# Minibinder mutations against a Pseudomonas DUF416 family protein

Target, a DUF416 family protein from Pseudomonas: MKKLDHNSKIQFCALAAERLNLIFGKFSKKYKFPESDYKKLIEFCFEASLGQADNVMAGRLLETFEALIPDTEDYSDALVDQAQCAFICTYYCLSHIKNPEQKIAEYALQKVSEAIDILGYESGDSEAVALEEKKWNEELLEYFRKHAPLSAGDLSALRNLNQNHLIPVV

Starting binder: MRRRRLLRRVSWRVEKEIFLALLAAERGDLEPVERVAERHPDVLAAALELGYGSPTIRRQAFEAVEAQRRLRRR

Predicted structure:
Amino acid sequence: MKKLDHNSKIQFCALAAERLNLIFGKFSKKYKFPESDYKKLIEFCFEASLGQADNVMAGRLLETFEALIPDTEDYSDALVDQAQCAFICTYYCLSHIKNPEQKIAEYALQKVSEAIDILGYESGDSEAVALEEKKWNEELLEYFRKHAPLSAGDLSALRNLNQNHLIPVV
Amino acid sequence: MRRRRLLRRVSWRVEKEIFLALLAAERGDLEPVERVAERHPDVLAAALELGYGSPTIRRQAFEAVEAQRRLRRR
Repeated sequence: MKKLDHNSKIQFCALAAERLNLIFGKFSKKYKFPESDYKKLIEFCFEASLGQADNVMAGRLLETFEALIPDTEDYSDALVDQAQCAFICTYYCLSHIKNPEQKIAEYALQKVSEAIDILGYESGDSEAVALEEKKWNEELLEYFRKHAPLSAGDLSALRNLNQNHLIPVV
Repeated sequence: MRRRRLLRRVSWRVEKEIFLALLAAERGDLEPVERVAERHPDVLAAALELGYGSPTIRRQAFEAVEAQRRLRRR
């Protein structure tokens, strides 16, 4: 990842946040959260990575979205623990657009790993999911090395493939 | 056991404080890390064990945690 250009890092991290969509969806349904709010943020990240979004808007979206991150201290629900990981992952993706720091992109991926760890704590069986996530990330990094910078069409095709790698919900 | 030292059940406000402190440290300002180590030494240590921060920054932040733990024992 450290050899990817800035826009490819945004795309890589936004793909990671998009793999948490089942978690967002179940959380949104259970707690009546508008699903469109987080989908807009993921779309914004992809648009920004293609030069199609206003960087001033990134700061405003960060501020608005931060207020939506669930506070897990108020809940005794593993779904909320996973949802917090998903929200923070997306927050880090947005933050990376505004502050192009290598470590922020890595923190986004660490949140995916933490969402997978919660599966293990609840069921005792998350090793296969962790292995598949690692393998998919390696494939994505290889794809970016060979084909970046991606066209909008290439990115759309990659997002479709990414849908086959969604992280399970507790 | 892995479930003992997770950032799970940590408020976003505390996690954000750690996130911003580690970014400041990457930019050369360790004062925010020292403040987090004073206020949330165990949460900071857990984040560092999970791999948050560059290797140099993680080492410096662990030192700040250990310094705070020594002060509390006295």

All structures and changes in binding described here were computed, not measured.

## Trial 1: Glu15 to Gln

Mutating Glu15 to Gln in the binder's second helix strengthened the modelled interaction. The glutamate had formed a salt bridge with target Lys111 but lay near the like-charged Glu114. Glutamine hydrogen-bonded to target Lys111 and Gln84, probably keeping a useful polar contact without the repulsion. This design became the template for further mutation.

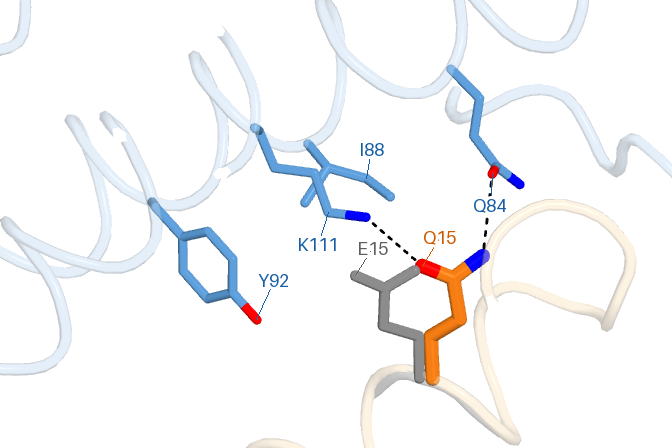
Glu15 to Gln near target Gln84, Ile88, Tyr92 and Lys111, with the old side chain gray, the new one orange and target residues blue. The close-ups each come from a single predicted structure, whose polar contacts are dashed; the description keeps to bonds found in a majority of the models.

## Trial 2: Leu50 to Val

Changing Leu50 to Val in the fourth helix gave a poorer predicted binder, so the template stood. Either residue hydrogen-bonded to target Gln110 through its backbone. Farther away, binder Arg8 traded salt bridges with target Glu114 and Asp117 for one with Asp81, though the local contacts did not explain why.

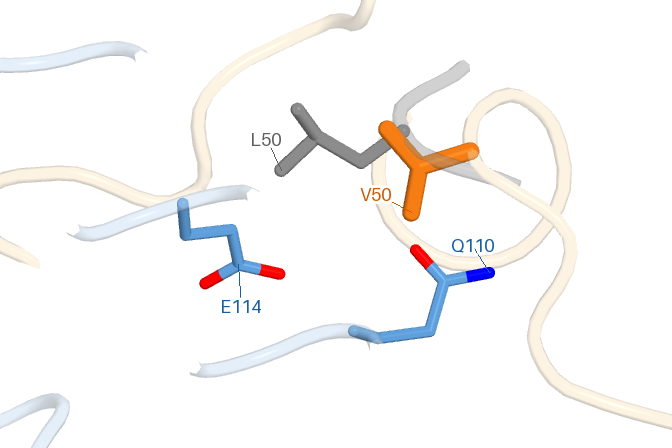
Leu50 to Val beside target Gln110 and Glu114.

## Trial 3: Arg8 to Tyr

With Arg8 changed to Tyr in the first helix, the design ranked lower and was set aside. Tyrosine preserved the packing against target Glu114, Ile118 and Tyr121 and hydrogen-bonded to Asp117. It could not replace arginine's salt bridges to Glu114 and Asp117, which may have been the cost in this setting.

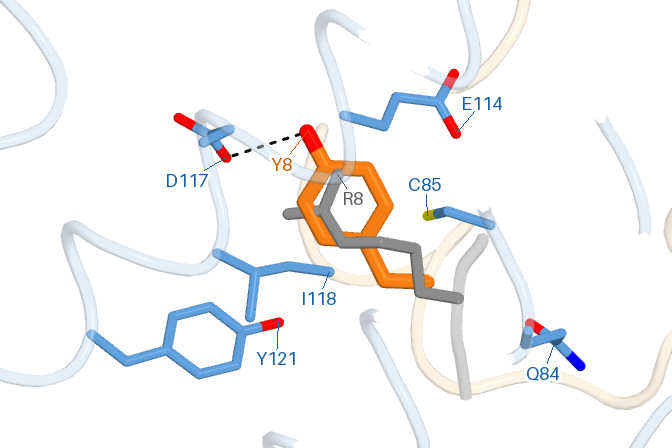
Arg8 to Tyr among target Glu114, Asp117, Ile118 and Tyr121.

## Trial 4: Ser11 to Thr

Ser11 to Thr, in the loop between the first two helices, scored below the template and was dropped. Serine had only grazed target Asp71 and Glu73, whereas threonine rested against both. Binder Arg8 again left target Glu114 and Asp117 for Asp81, suggesting that the added methyl group disturbed the neighboring segment.

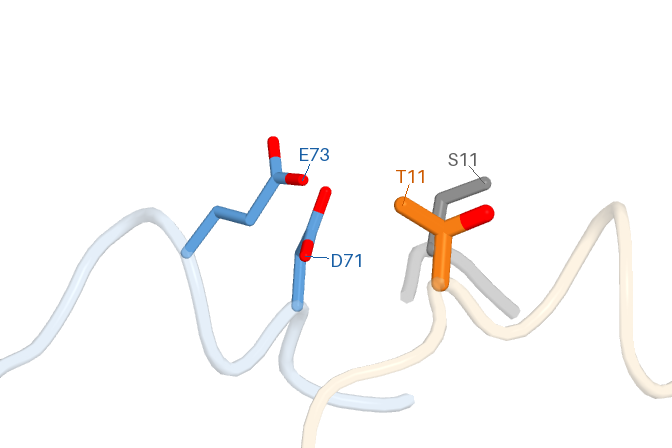
Ser11 to Thr next to target Asp71 and Glu73.

## Trial 5: Arg8 to Tyr, Gln15 to His, Leu50 to Val and Phe62 to Met

Together, Arg8 to Tyr, Gln15 to His, Leu50 to Val and Phe62 to Met were predicted to improve binding, and all entered the template. Tyr8 lay against target Glu114, Asp117, Ile118 and Tyr121. His15 kept the hydrogen bond to target Lys111 and added packing against Ile88. Val50 retained the backbone bond to target Gln110, while position 62, in the fifth helix, had no lasting target contact before or after.

Tyr8 and Val50 had each ranked lower alone, so their effects appeared to depend on context. No single mutation could be credited with the gain.

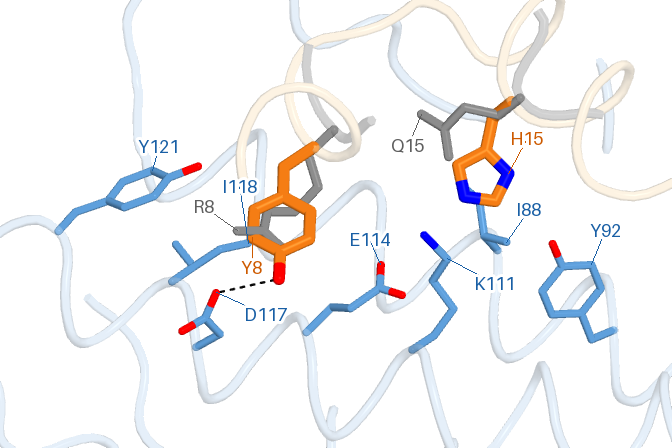
Arg8 to Tyr and Gln15 to His, with target Ile88, Lys111, Glu114, Asp117, Ile118 and Tyr121.

## Trial 6: Val10 to Ser

The loop mutation Val10 to Ser ranked higher and was carried forward. Both residues used their backbone to hydrogen-bond with target Thr72 and Gln84, and binder Met1 now settled against target Asp117, Gly120 and Tyr121. A small polar side chain may have suited this polar stretch better than branched, hydrophobic valine, although the bonds at position 10 did not account for the gain.

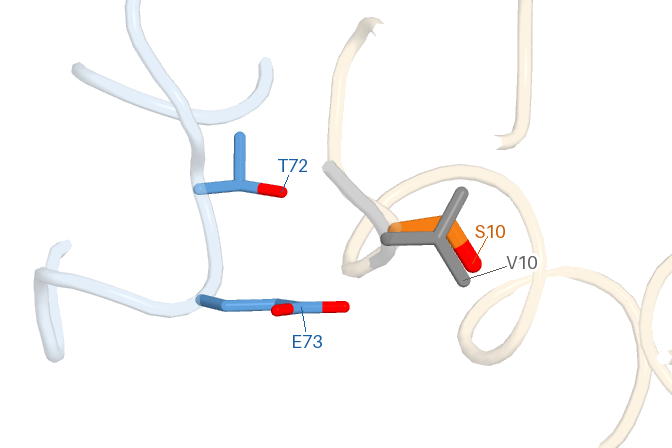
Val10 to Ser beside target Thr72 and Glu73.

## Trial 7: Arg4 to Phe, Arg5 to Tyr, Arg9 to Gly and Arg27 to Met

Combining Arg4 to Phe, Arg5 to Tyr, Arg9 to Gly and Arg27 to Met made the modelled interaction far weaker, and none was kept. The binder could no longer be placed reliably. In the template, Arg4, Arg9 and Arg27 had formed salt bridges with target Asp117, Asp81 and Glu101, respectively, while Arg5 leaned on Tyr121. Removing so much positive charge opposite an acidic surface was a plausible cause, but the individual effects could not be separated.

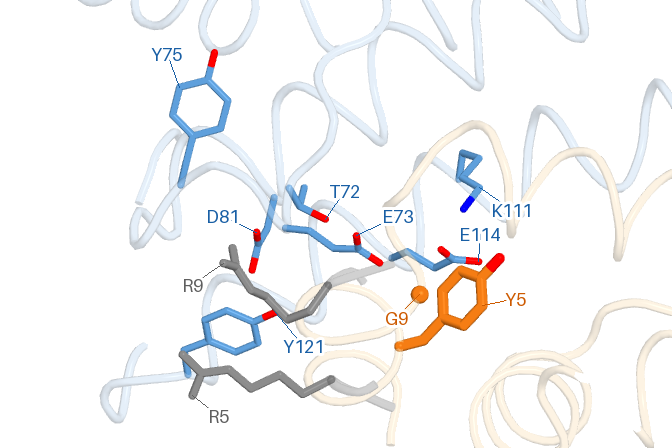
Arg9 to Gly and Arg5 to Tyr, laid onto the earlier design's pose, with target Thr72, Tyr75, Asp81 and Tyr121.

## Trial 8: Lys16 to Met

Lys16 to Met, in the second helix, scored far below the template and was discarded. Lysine had lain against target Glu66 and formed a salt bridge with it. Methionine, similar in length but uncharged, contacted target Tyr91 instead, and binder Trp12 also lost its hydrogen bond to Glu66. Hydrophobic contact seemed a poor substitute for these polar interactions.

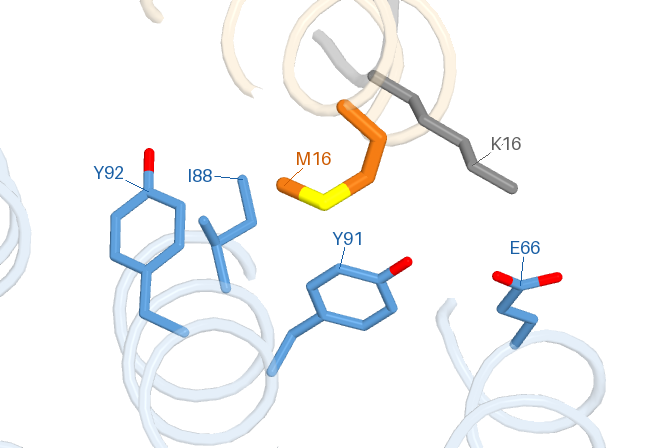
Lys16 to Met near target Glu66, Ile88, Tyr91 and Tyr92.

## Trial 9: Ser11 to His

Replacing Ser11 with His produced a much poorer predicted binder, which was not retained. Serine had nestled against target Asp71, its backbone hydrogen-bonded to Glu73. The mutant adopted a different pose, in which histidine had no consistent target partner. Taken with the threonine trial, this suggested little tolerance for added bulk here.

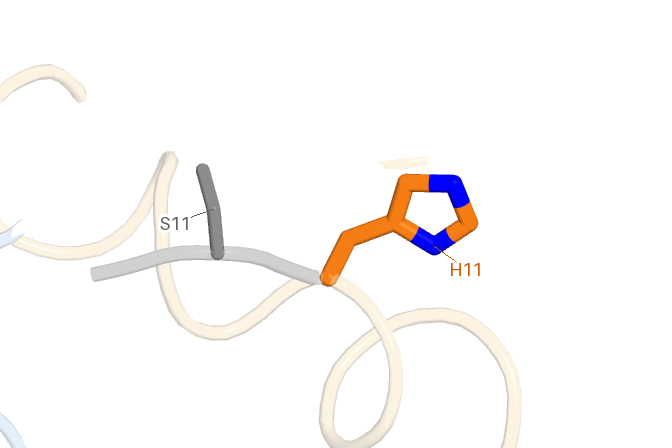
Ser11 to His, with the old binder laid onto the new pose and no target residue close enough to be drawn.

## Trial 10: Glu49 to Arg

Glu49 to Arg, a charge reversal in the fourth helix, was predicted to impair binding and was left out. Neither side chain made sustained contact with the target. Binder Met1 lost contact with target Asp117, and binder Arg9 lost its backbone bond to target Thr72, but nothing at position 49 explained these distant changes.

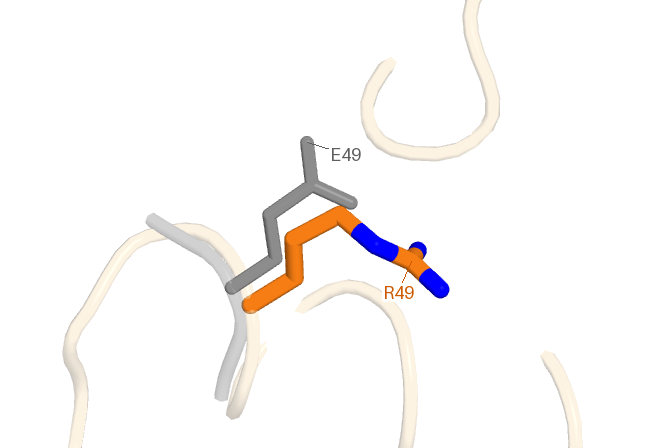
Glu49 to Arg, with no target residue close enough to be drawn.

## Trial 11: Tyr8 to Arg

Reverting Tyr8 to Arg ranked far lower, so tyrosine stayed. Its ring had spread across target Glu114, Asp117, Ile118 and Tyr121, whereas the arginine variant had no dependable pose. Arginine had been preferred in trial 3, so the intervening mutations had apparently changed what this position needed, perhaps making a rigid ring more valuable than a flexible charge.

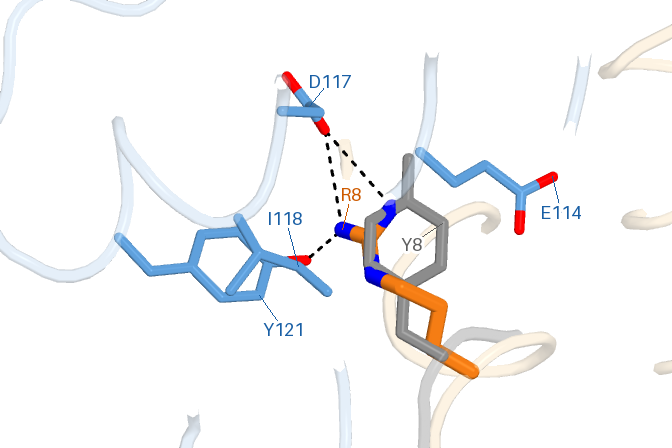
Tyr8 to Arg with target Glu114, Asp117, Ile118 and Tyr121.

## Trial 12: Ser10 to Asp

The modelled interaction became much weaker when Ser10 was changed to Asp, and the template was retained. Serine had made backbone bonds to target Thr72 and Gln84, but with aspartate the binder's placement was uncertain. Unlike valine or serine, aspartate brought a negative charge near target Glu73, making repulsion a likely explanation.

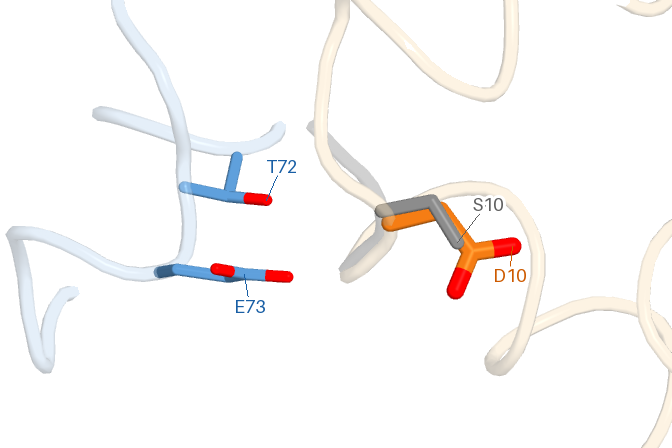
Ser10 to Asp near target Thr72 and Glu73.

## Trial 13: Tyr8 to Ser

Tyr8 to Ser was predicted to impair binding severely and was rejected. Serine kept the backbone bond to target Thr72 and touched Ile118, but lost tyrosine's contacts with Glu114, Asp117 and Tyr121. Binder Met1 also came away from target Asp117 and Gly120. A hydroxyl alone seemed insufficient without the ring's reach and surface.

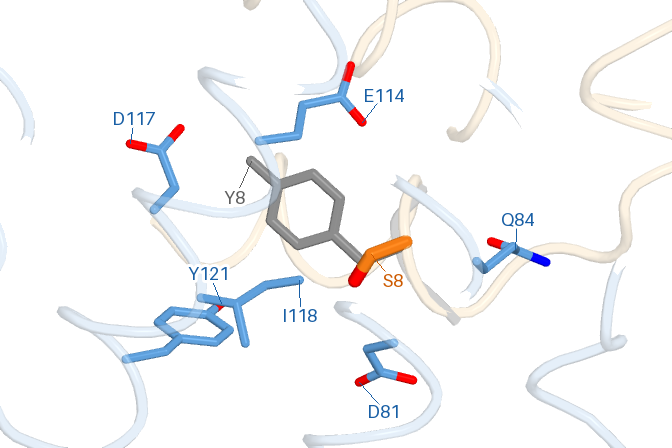
Tyr8 to Ser with target Glu114, Asp117, Ile118 and Tyr121.

## Trial 14: Arg5 to Asn

Mutating Arg5 to Asn in the first helix scored below the template and was not adopted. Arginine's packing against target Tyr121 gave way to a backbone hydrogen bond. The binder's N-terminal contacts were reshuffled: Arg2 replaced Arg4 in the salt bridge to target Asp117, and Met1 left target Asp117 and Gly120. The longer side chain may have held this end in a more favorable position.

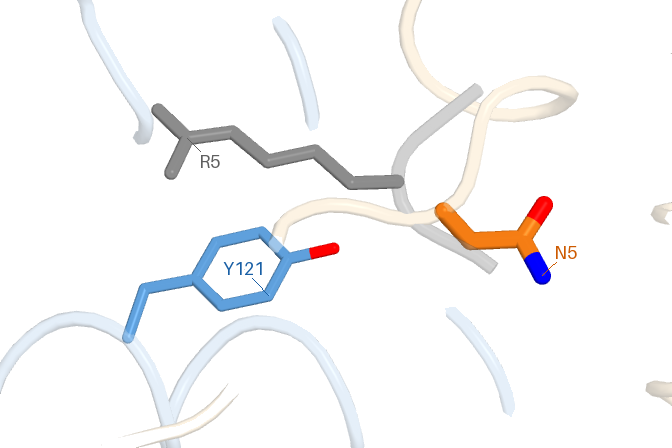
Arg5 to Asn beside target Tyr121.

## Trial 15: Met1 to Tyr, Arg9 to Glu, Tyr52 to Leu and Ser54 to Trp

The combination of Met1 to Tyr, Arg9 to Glu, Tyr52 to Leu and Ser54 to Trp ranked much lower, and the template stood. The pose shifted, leaving Tyr1 just brushing target Tyr121 and Glu9 without arginine's salt bridge to target Asp81. Position 52 moved from target Tyr107, Gln110 and Glu114 to Tyr91, Tyr92 and Ile104, while Trp54 met target Lys98. Repulsion between Glu9 and target Asp81 may have contributed, but no mutation was isolated.

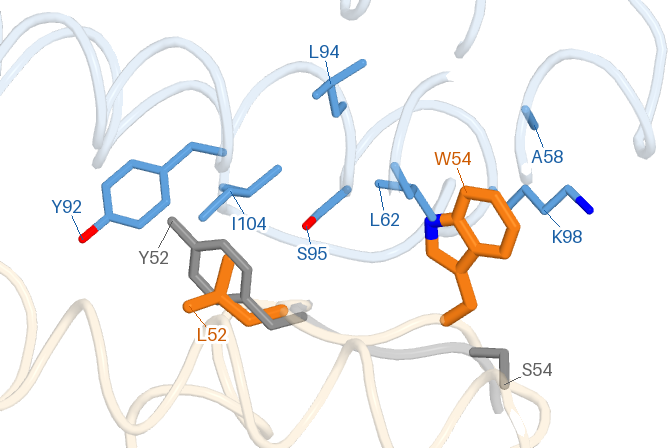
Tyr52 to Leu and Ser54 to Trp, with the old binder laid onto the new pose, near target Tyr92, Lys98 and Ile104.

## Trial 16: Trp12 to Lys

Trp12 to Lys, at the start of the second helix, yielded a poorer predicted binder and was passed over. Tryptophan had hydrogen-bonded to target Glu66 and packed against Ile69, Ile88, Tyr91 and Tyr92. Lysine bonded to the target backbone at Glu66, Ala67 and Ile69 but gave up Ile88 and both tyrosines. Its polar bonds probably could not repay the lost hydrophobic contact.

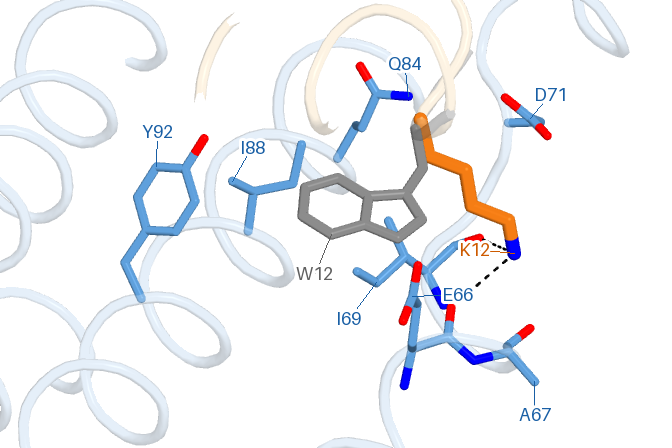
Trp12 to Lys among target Glu66, Ala67, Ile69, Ile88 and Tyr92.

## Trial 17: Tyr52 to Phe

Changing the loop residue Tyr52 to Phe greatly weakened the modelled interaction, so tyrosine was kept. Phenylalanine still rested on target Tyr107 and Gln110 but lost the hydrogen bond and packing with Glu114. Binder Met1 lost its target contacts as well. Since only a hydroxyl had been removed, the bond to Glu114 appeared to be an important anchor.

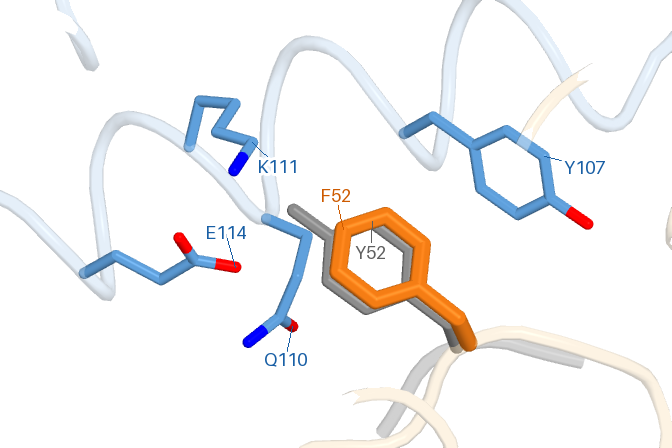
Tyr52 to Phe near target Tyr107, Gln110, Lys111 and Glu114.

## Trial 18: Leu7 to Ile, Tyr8 to Arg, Phe19 to Leu and Glu26 to Gly

A variant carrying Leu7 to Ile, Tyr8 to Arg, Phe19 to Leu and Glu26 to Gly scored far below the template and was not kept. No trustworthy pose emerged. Previously, Leu7 had skimmed target Glu114, Phe19 had packed against target Tyr92, Ile104 and Tyr107, and Glu26 had touched target Lys103. Tyr8 to Arg alone had caused a similar collapse, so the other mutations could not be judged.

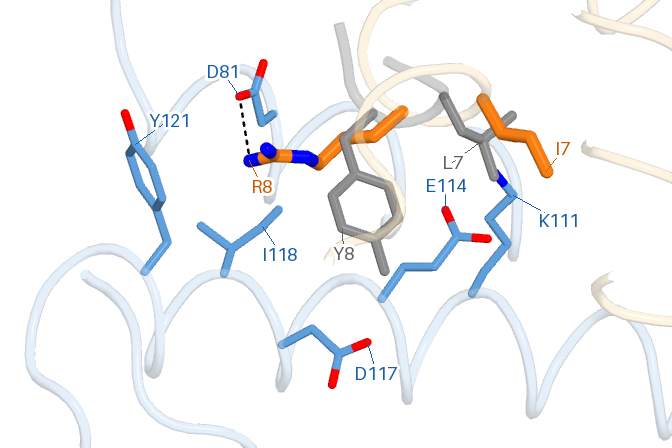
Tyr8 to Arg and Leu7 to Ile with target Glu114, Asp117, Ile118 and Tyr121.

## The resulting design

The template from trial 6 was the best overall, a far better predicted binder than the starting design, with a confidently modelled interface. It carried Arg8 to Tyr, Val10 to Ser, Glu15 to His (by way of Gln), Leu50 to Val and Phe62 to Met.

Final binder: MRRRRLLYRSSWRVHKEIFLALLAAERGDLEPVERVAERHPDVLAAALEVGYGSPTIRRQAMEAVEAQRRLRRR

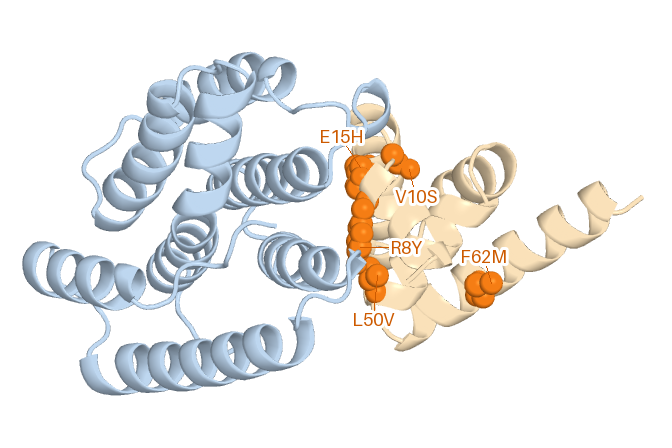
The whole final complex, with the target pale blue, the binder pale orange and side chains that differ from the start as orange spheres.

## What the target wanted from a binder

The predictions favored aromatic anchors with well-placed polar groups. Binder Tyr8 covered the target patch around Ile118 and Tyr121, though it was preferred only alongside other mutations. Trp12 lay against target Ile88, Tyr91 and Tyr92, and Tyr52 appeared to need its hydroxyl for target Glu114. Binder Phe19 packed against target Tyr92, Ile104 and Tyr107 but was never tested alone.

Charge was favored where it had a specific partner, most clearly binder Lys16 opposite target Glu66. Binder Arg4, Arg9 and Arg27 also paired with target acids, although they were changed only in groups, and arginine was preferred to asparagine at position 5. Position 15 suited a neutral hydrogen-bonding residue facing target Lys111. Small, uncharged serines did best at positions 10 and 11, where the binder's backbone bonded to target Thr72, Glu73 and Gln84.

The predictions argued against acids at binder positions 10 and 15, bulk at 11, loss of the positive charge at 16, and removal of the rings at 8 and 12 or the hydroxyl at 52.